Engineer: The target is a CheW-like domain-containing protein from an unclassified Clostridium: MSESAAAEEKRLSVISVRCRDHTYLVPFNLIETIQTAPVVMPVPDSPEEVIGIAIHQGKTVPYLYLDAEEMEFQPVKCGILLKQRDGREIGMAVDEIGDLSEISHQALEEQSEGLKYQIWRELLL

The starting binder is an antibody Fv: VH: EVQLVESGGGLVQPGGSLRLSCAASGFTLSYDLIHWVRQAPGKGLEWVARILPLTGNIRYADSVKGRFTISADTSKNTAYLQMNSLRAEDTAVYYCSRGAFKYSGGLDVWGQGTLVTVSS VL: DIQMTQSPSSLSASVGDRVTITCRASQDNYKEVAWYQQKPGKAPKLLIYSDSRLYSGVPSRFSGSRSGTDFTLTISSLQPEDFATYYCQQLKGGRLTFGQGTKVEIK

In silico complex, binder last:
Amino acid sequence: MSESAAAEEKRLSVISVRCRDHTYLVPFNLIETIQTAPVVMPVPDSPEEVIGIAIHQGKTVPYLYLDAEEMEFQPVKCGILLKQRDGREIGMAVDEIGDLSEISHQALEEQSEGLKYQIWRELLL
Amino acid sequence: EVQLVESGGGLVQPGGSLRLSCAASGFTLSYDLIHWVRQAPGKGLEWVARILPLTGNIRYADSVKGRFTISADTSKNTAYLQMNSLRAEDTAVYYCSRGAFKYSGGLDVWGQGTLVTVSS
Amino acid sequence: DIQMTQSPSSLSASVGDRVTITCRASQDNYKEVAWYQQKPGKAPKLLIYSDSRLYSGVPSRFSGSRSGTDFTLTISSLQPEDFATYYCQQLKGGRLTFGQGTKVEIK
Repeated sequence: MSESAAAEEKRLSVISVRCRDHTYLVPFNLIETIQTAPVVMPVPDSPEEVIGIAIHQGKTVPYLYLDAEEMEFQPVKCGILLKQRDGREIGMAVDEIGDLSEISHQALEEQSEGLKYQIWRELLL
Repeated sequence: EVQLVESGGGLVQPGGSLRLSCAASGFTLSYDLIHWVRQAPGKGLEWVARILPLTGNIRYADSVKGRFTISADTSKNTAYLQMNSLRAEDTAVYYCSRGAFKYSGGLDVWGQGTLVTVSS
Repeated sequence: DIQMTQSPSSLSASVGDRVTITCRASQDNYKEVAWYQQKPGKAPKLLIYSDSRLYSGVPSRFSGSRSGTDFTLTISSLQPEDFATYYCQQLKGGRLTFGQGTKVEIK
């Protein structure tokens, strides 16, 4: 049995997002910026999770839909540009941006482990 | 140049009302948190309210809930604080500030403040 | 409710001194802290975010750290422009809580 009374976790401010019928929590420290209706252009033969690319400050940024189920291309309603990590800049396509709350690092890890695609498991930690 | 400019402060009687404005330039107001923070003369900083203009999500400090209303008009790139039922303890310089997601909600842009004096 | 208690409430120091300001959260919340500098008659300015990250344009003599519920702002070599009041702050669910402030005065 785990006894981790001395190992309390850091709590992070988050914003909720909705993708289809699922709600996810995104820590502020991962976010570069949020915006509505980013212009995302579809790309032929892209990986399943990639819905297209956008231009942000002169750079090409892939947009991925957080909900990993099969996707038909649609204009992106809301976008979250994530901070660059390991030379990667990635946009998160979501259906709706919701309320502000908090998450523990442990709960963030549990959320990440439930995600379909490896790239999300890596980026949302 | 990124700026926030407050206006609308002044002298008002107890029980009166004022509407403060916070005009943004050099950035799109809707995409980050916008806060009102006040400072009574000789005192520290006190958070009042915030809005995420993109979604209309709002939170108030308990001391002002029910009396103050924060809002934003994204077409004018401006946030507002409607202050009703004003009390002497509401006397302060009122700042608006941007809580940028890029800085984990840190208040990276501040206006110069507008003075509200509640006195008979 | 989370309270942020700063210490000391004021201090006197000379140019070149190492200055340390502490902020303690009233509960074991482990949330990230930001630090602000305010000069009389002026709006606050962001110095440090996420406990220890230096805001753009802030001199490297400023640093921040945390140990449990204790958060520290350090000025390694005080300059004439650093005489000001300093505030710590936490964000919880979109609500802010500020410390009472620490006034740094010239000796």

How does it sit?

Analyst: Every structure and binding effect here comes from prediction, not laboratory measurement. Numbering runs sequentially along each chain. VH F101 in CDR-H3 rests against a hydrophobic patch of target I15, F28, I31 and I34, while VH K102 forms a salt bridge with target E32. CDR-H2 covers target T36 and I97, and CDR-L1 lies along target E8 to L12.

Engineer: In which direction does the first mutation, VH Y31K, push binding?

Analyst: Sharply downward, as predicted against the starting design, our initial reference. This CDR-H1 tyrosine packs against target I34 and Q35 and hydrogen-bonds to T36. Lysine gives no reliable pose, perhaps because a long, charged chain suits that uncharged stretch poorly.

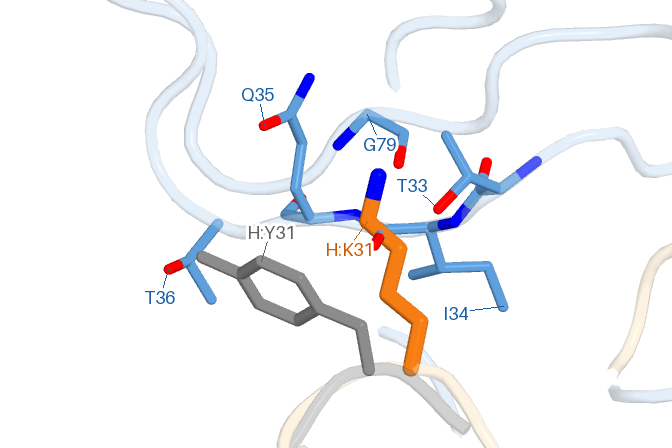
VH Y31K is overlaid on the reference pose near target I34, Q35 and T36, with the old side chain gray, the new orange and the target blue. In every panel, a dashed line is a polar contact in that particular model; only those that persist from model to model count as bonds in the text.

Engineer: Say what VL Y30Q does to the interaction.

Analyst: It is predicted to loosen it. The CDR-L1 tyrosine lies against target E8, E9 and K10. Glutamine keeps no stable contact and the binder shifts, suggesting that the broad ring helps seat this loop.

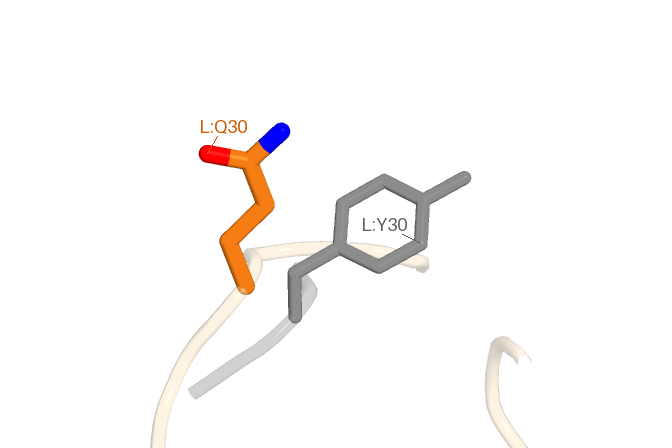
VL Y30Q is shown with the old binder overlaid on the new pose and no target residue close enough to draw.

Engineer: Does VL L91S weaken or strengthen the grip?

Analyst: It greatly weakens the predicted grip. This CDR-L3 leucine touches target F28, and with serine the placement becomes uncertain. A small polar group probably cannot cover the aromatic ring.

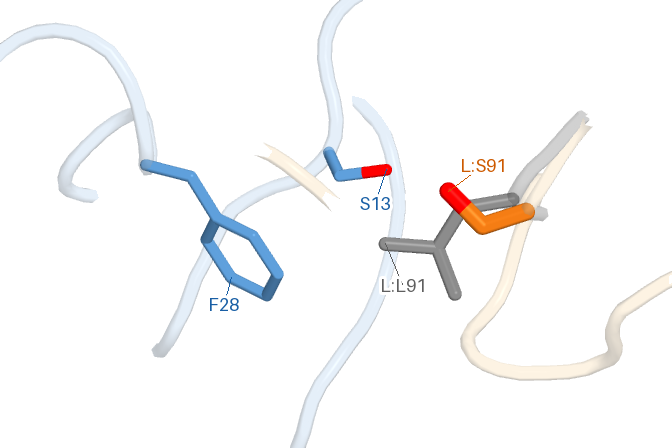
VL L91S is overlaid on the reference pose near target S13 and F28.

Engineer: Which way does VH F101Y move binding?

Analyst: Far downward in the prediction. Phenylalanine fits among target I15, F28, I31 and I34, whereas tyrosine yields no dependable pose. The added hydroxyl may lack both room and a hydrogen-bond partner.

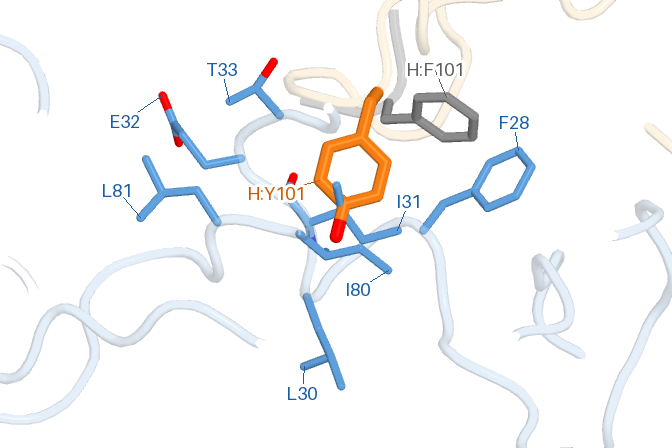
VH F101Y is overlaid on the reference pose near target F28, I31 and I80.

Engineer: Say what VH F101N does to the interaction.

Analyst: It loosens the modelled interaction severely, leaving no trustworthy pose. Asparagine is smaller and polar, so it would probably leave the same hydrophobic patch underfilled.

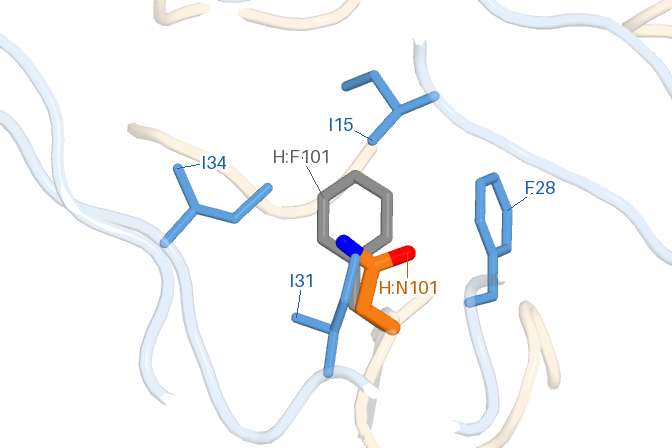
VH F101N is overlaid on the reference pose near target I15, F28, I31 and I34.

Engineer: Does VL L91R weaken or strengthen the hold?

Analyst: The expected hold is much weaker. Arginine replaces the leucine beside target F28, and no clear pose emerges. Together with serine, this suggests a need for compact hydrophobic bulk.

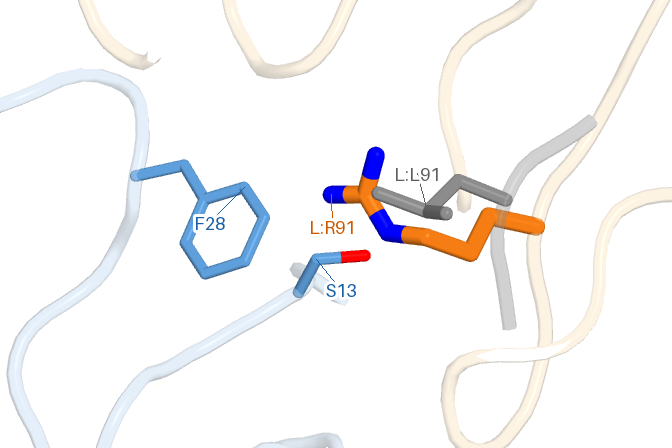
VL L91R is overlaid on the reference pose near target S13 and F28.

Engineer: In which direction does VL E32G push binding?

Analyst: Steeply downward, by prediction. This CDR-L1 glutamate contacts target K10 and L12, pairing its charge with the lysine. Glycine removes that side chain and may make the loop floppier; the pose becomes unreliable.

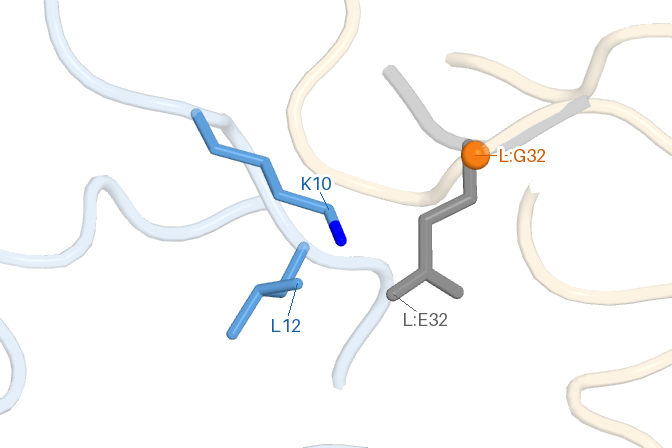
VL E32G is overlaid on the reference pose near target K10 and L12.

Engineer: Say what VH Y31N does to the interaction.

Analyst: It tightens the predicted interaction, and this design becomes the reference. Asparagine only grazes target T33 and I34, giving up tyrosine's packing and T36 hydrogen bond. VH L52 now meets target I34, while VL Y30, K31 and E32 lose their packing on target E8, E102 and K10, respectively. These contacts don't readily explain the gain, though a small neutral residue may let VH settle better than tyrosine or lysine does.

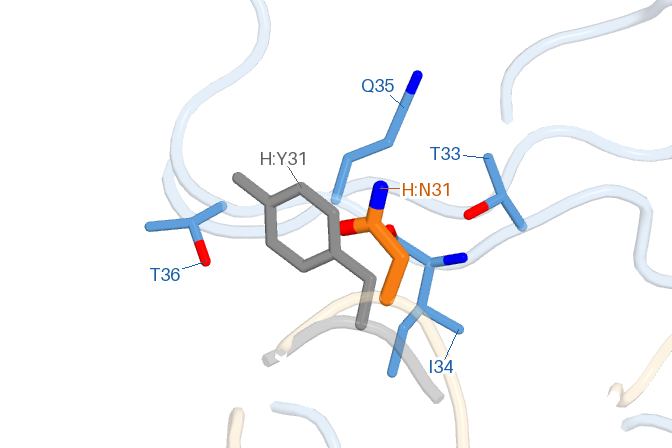
VH Y31N is shown beside target T33, I34, Q35 and T36.

Engineer: Does VH N57D weaken or strengthen the grip?

Analyst: It weakens the computed grip. In the new reference, this CDR-H2 asparagine hydrogen-bonds to target D99. Aspartate has nearly the same shape but brings negative charges together, probably trading attraction for repulsion.

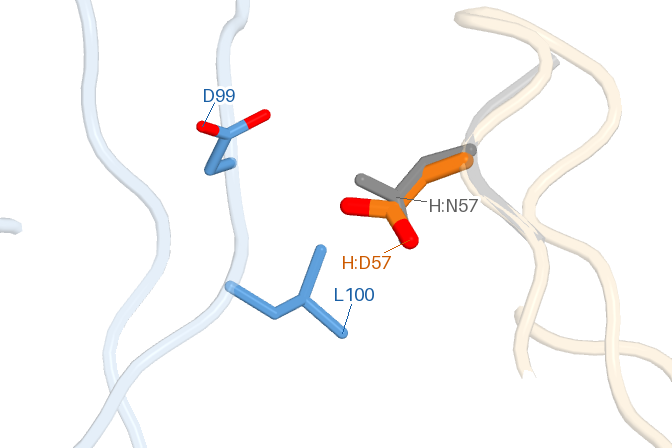
VH N57D is shown beside target D99 and L100.

Engineer: Which way does VL E32T move binding?

Analyst: A long way down in the prediction. The glutamate now packs against target L12, while threonine merely brushes R11. The shorter side chain may lack the necessary reach.

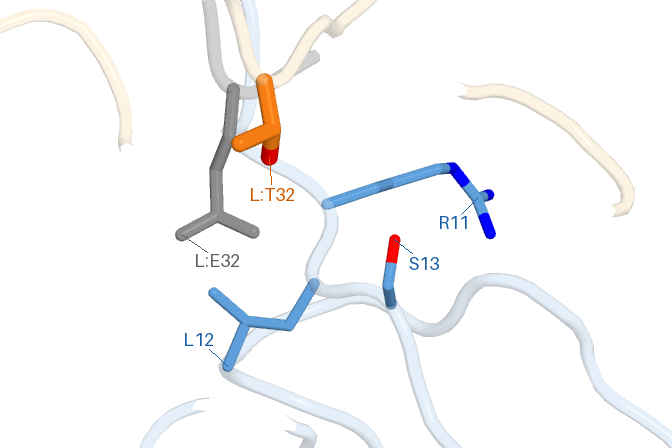
VL E32T is shown beside target R11, L12 and S13.

Engineer: Say what VL N29L does to the interaction.

Analyst: Nothing notable; the predicted interaction holds, and the reference stays. This CDR-L1 asparagine hardly reaches target E9. Leucine lies against target R11, and VL K31 regains target E102, but the extra contacts bring no clear benefit.

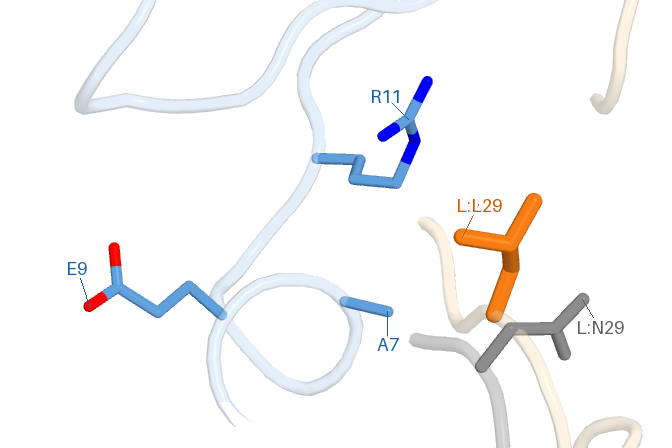
VL N29L is shown beside target A7, E9 and R11.

Engineer: Does VH L54E weaken or strengthen the hold?

Analyst: It weakens the modelled hold greatly. This CDR-H2 leucine nestles against target I34, Q35 and I97. Glutamate leaves the pose in doubt, plausibly because burying a charge between isoleucines is costly.

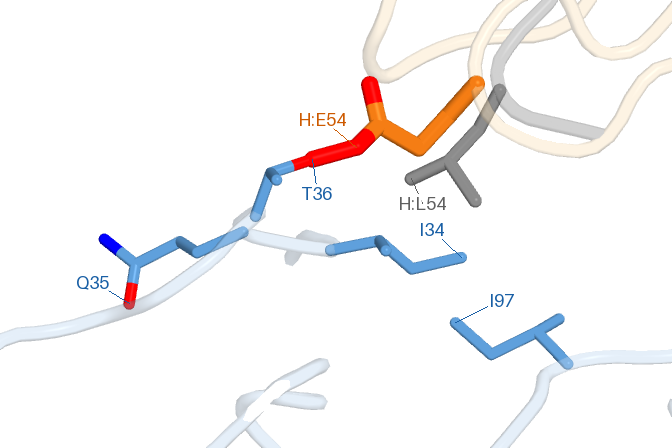
VH L54E is shown beside target I34, Q35, T36 and I97.

Engineer: In which direction does VH K102H push binding?

Analyst: Strongly downward, according to the prediction. Lysine packs and pairs with target E32, while its backbone hydrogen-bonds to that of target I31. Histidine gives no settled pose; being shorter and mostly neutral, it is unlikely to preserve the salt bridge.

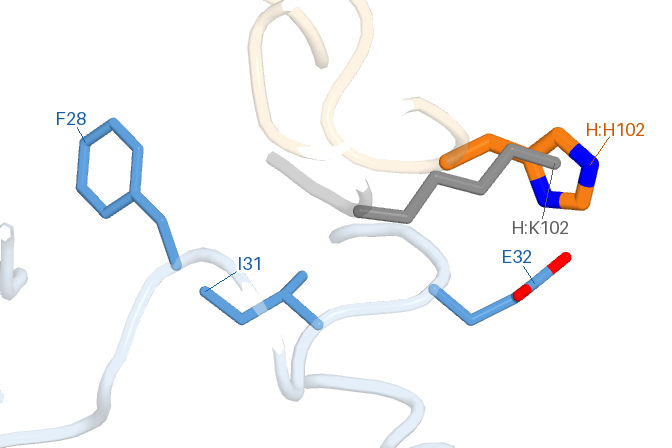
VH K102H is shown beside target F28, I31 and E32.

Engineer: Say what VH L33V does to the interaction.

Analyst: It is expected to loosen it greatly. This CDR-H1 leucine meets target L100, and valine gives no dependable placement. Both are hydrophobic, so reach or shape probably matters.

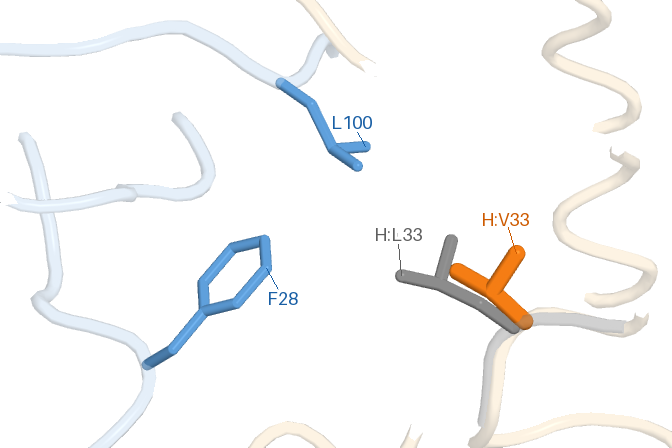
VH L33V is overlaid on the reference pose near target F28 and L100.

Engineer: Does VL E32I weaken or strengthen the grip?

Analyst: It weakens the predicted grip, though less than threonine does. Isoleucine broadens the contact from target L12 to include R11 and S13. VH N31 gains a hydrogen bond to target T33, and VH R59 a salt bridge to target D99. However, VH L54 leaves target I97, and VH K102 loses its E32 packing and I31 backbone bond. Those losses may outweigh the gains.

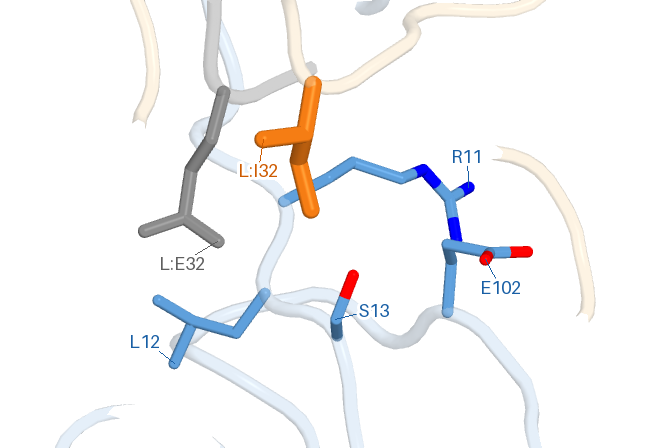
VL E32I is shown beside target R11, L12, S13 and E102.

Engineer: Which way does VH F101R move binding?

Analyst: Far downward in the model, with no reliable pose. Arginine would bring a charge among target I15, F28, I31 and I34. Like tyrosine and asparagine, it suggests that this patch tolerates polar groups poorly.

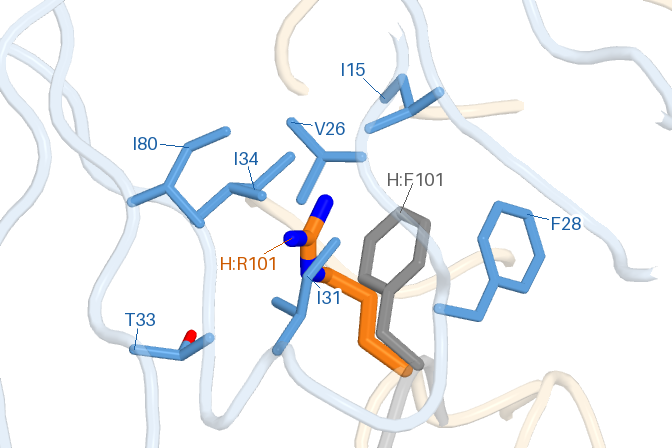
VH F101R is overlaid on the reference pose near target I15, F28, I31 and I34.

Engineer: Say what VL K31Y does to the interaction.

Analyst: It tightens the computed interaction, and the mutation is kept. The CDR-L1 lysine makes only a glancing contact with target R11, whereas tyrosine packs against both R11 and E102. A neutral ring can probably lie along arginine without lysine's charge repulsion. VH N57 also gains packing against target D99, and VH R59 forms a salt bridge with it.

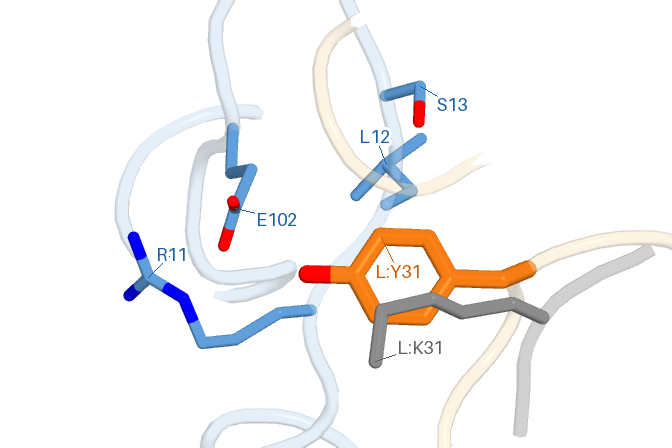
VL K31Y is shown near target R11, L12, S13 and E102, with the old binder overlaid on the new pose.

Engineer: Which design is best overall?

Analyst: The one carrying VH Y31N and VL K31Y, predicted to bind far better than the start, with a confidently modelled interface: VH: EVQLVESGGGLVQPGGSLRLSCAASGFTLSNDLIHWVRQAPGKGLEWVARILPLTGNIRYADSVKGRFTISADTSKNTAYLQMNSLRAEDTAVYYCSRGAFKYSGGLDVWGQGTLVTVSS VL: DIQMTQSPSSLSASVGDRVTITCRASQDNYYEVAWYQQKPGKAPKLLIYSDSRLYSGVPSRFSGSRSGTDFTLTISSLQPEDFATYYCQQLKGGRLTFGQGTKVEIK

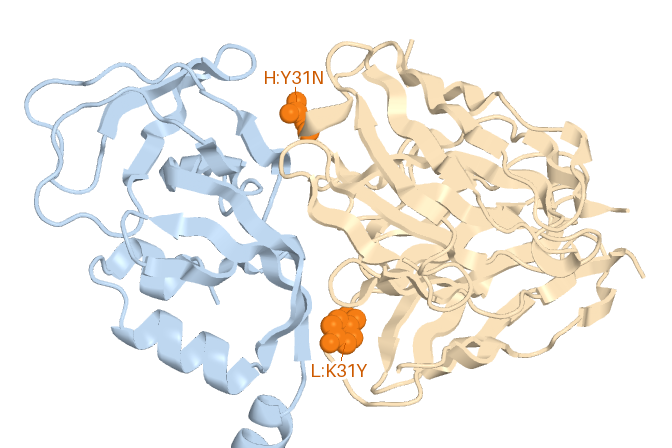
The whole final complex shows the target in pale blue, the binder in pale orange and the side chains changed by VH Y31N and VL K31Y as orange spheres.

Engineer: What does this target want from a binder?

Analyst: The predictions favor a hydrophobic core: VH F101 against target I15, F28, I31 and I34, VH L54 against I34 and I97, and VH L33 against L100. Around it, they favor positive charge facing the target's acids, with VH K102 at E32 and neutral VH N57 beside D99. VH R59 also pairs with D99, though no trial tests it. Aromatic rings suit VL 30 and 31, along target K10, R11 and E102, while small, neutral asparagine suits VH 31. VL L91 and VL E32 are best retained, since every replacement tried fares worse, although neither is a prominent contact in the final model.

The predictions argue against polar or charged groups in the core, shortening VH L33, lysine at VH 31 and an acid facing target D99. Extra contacts alone do not ensure better predicted binding, especially when they come at the expense of existing ones.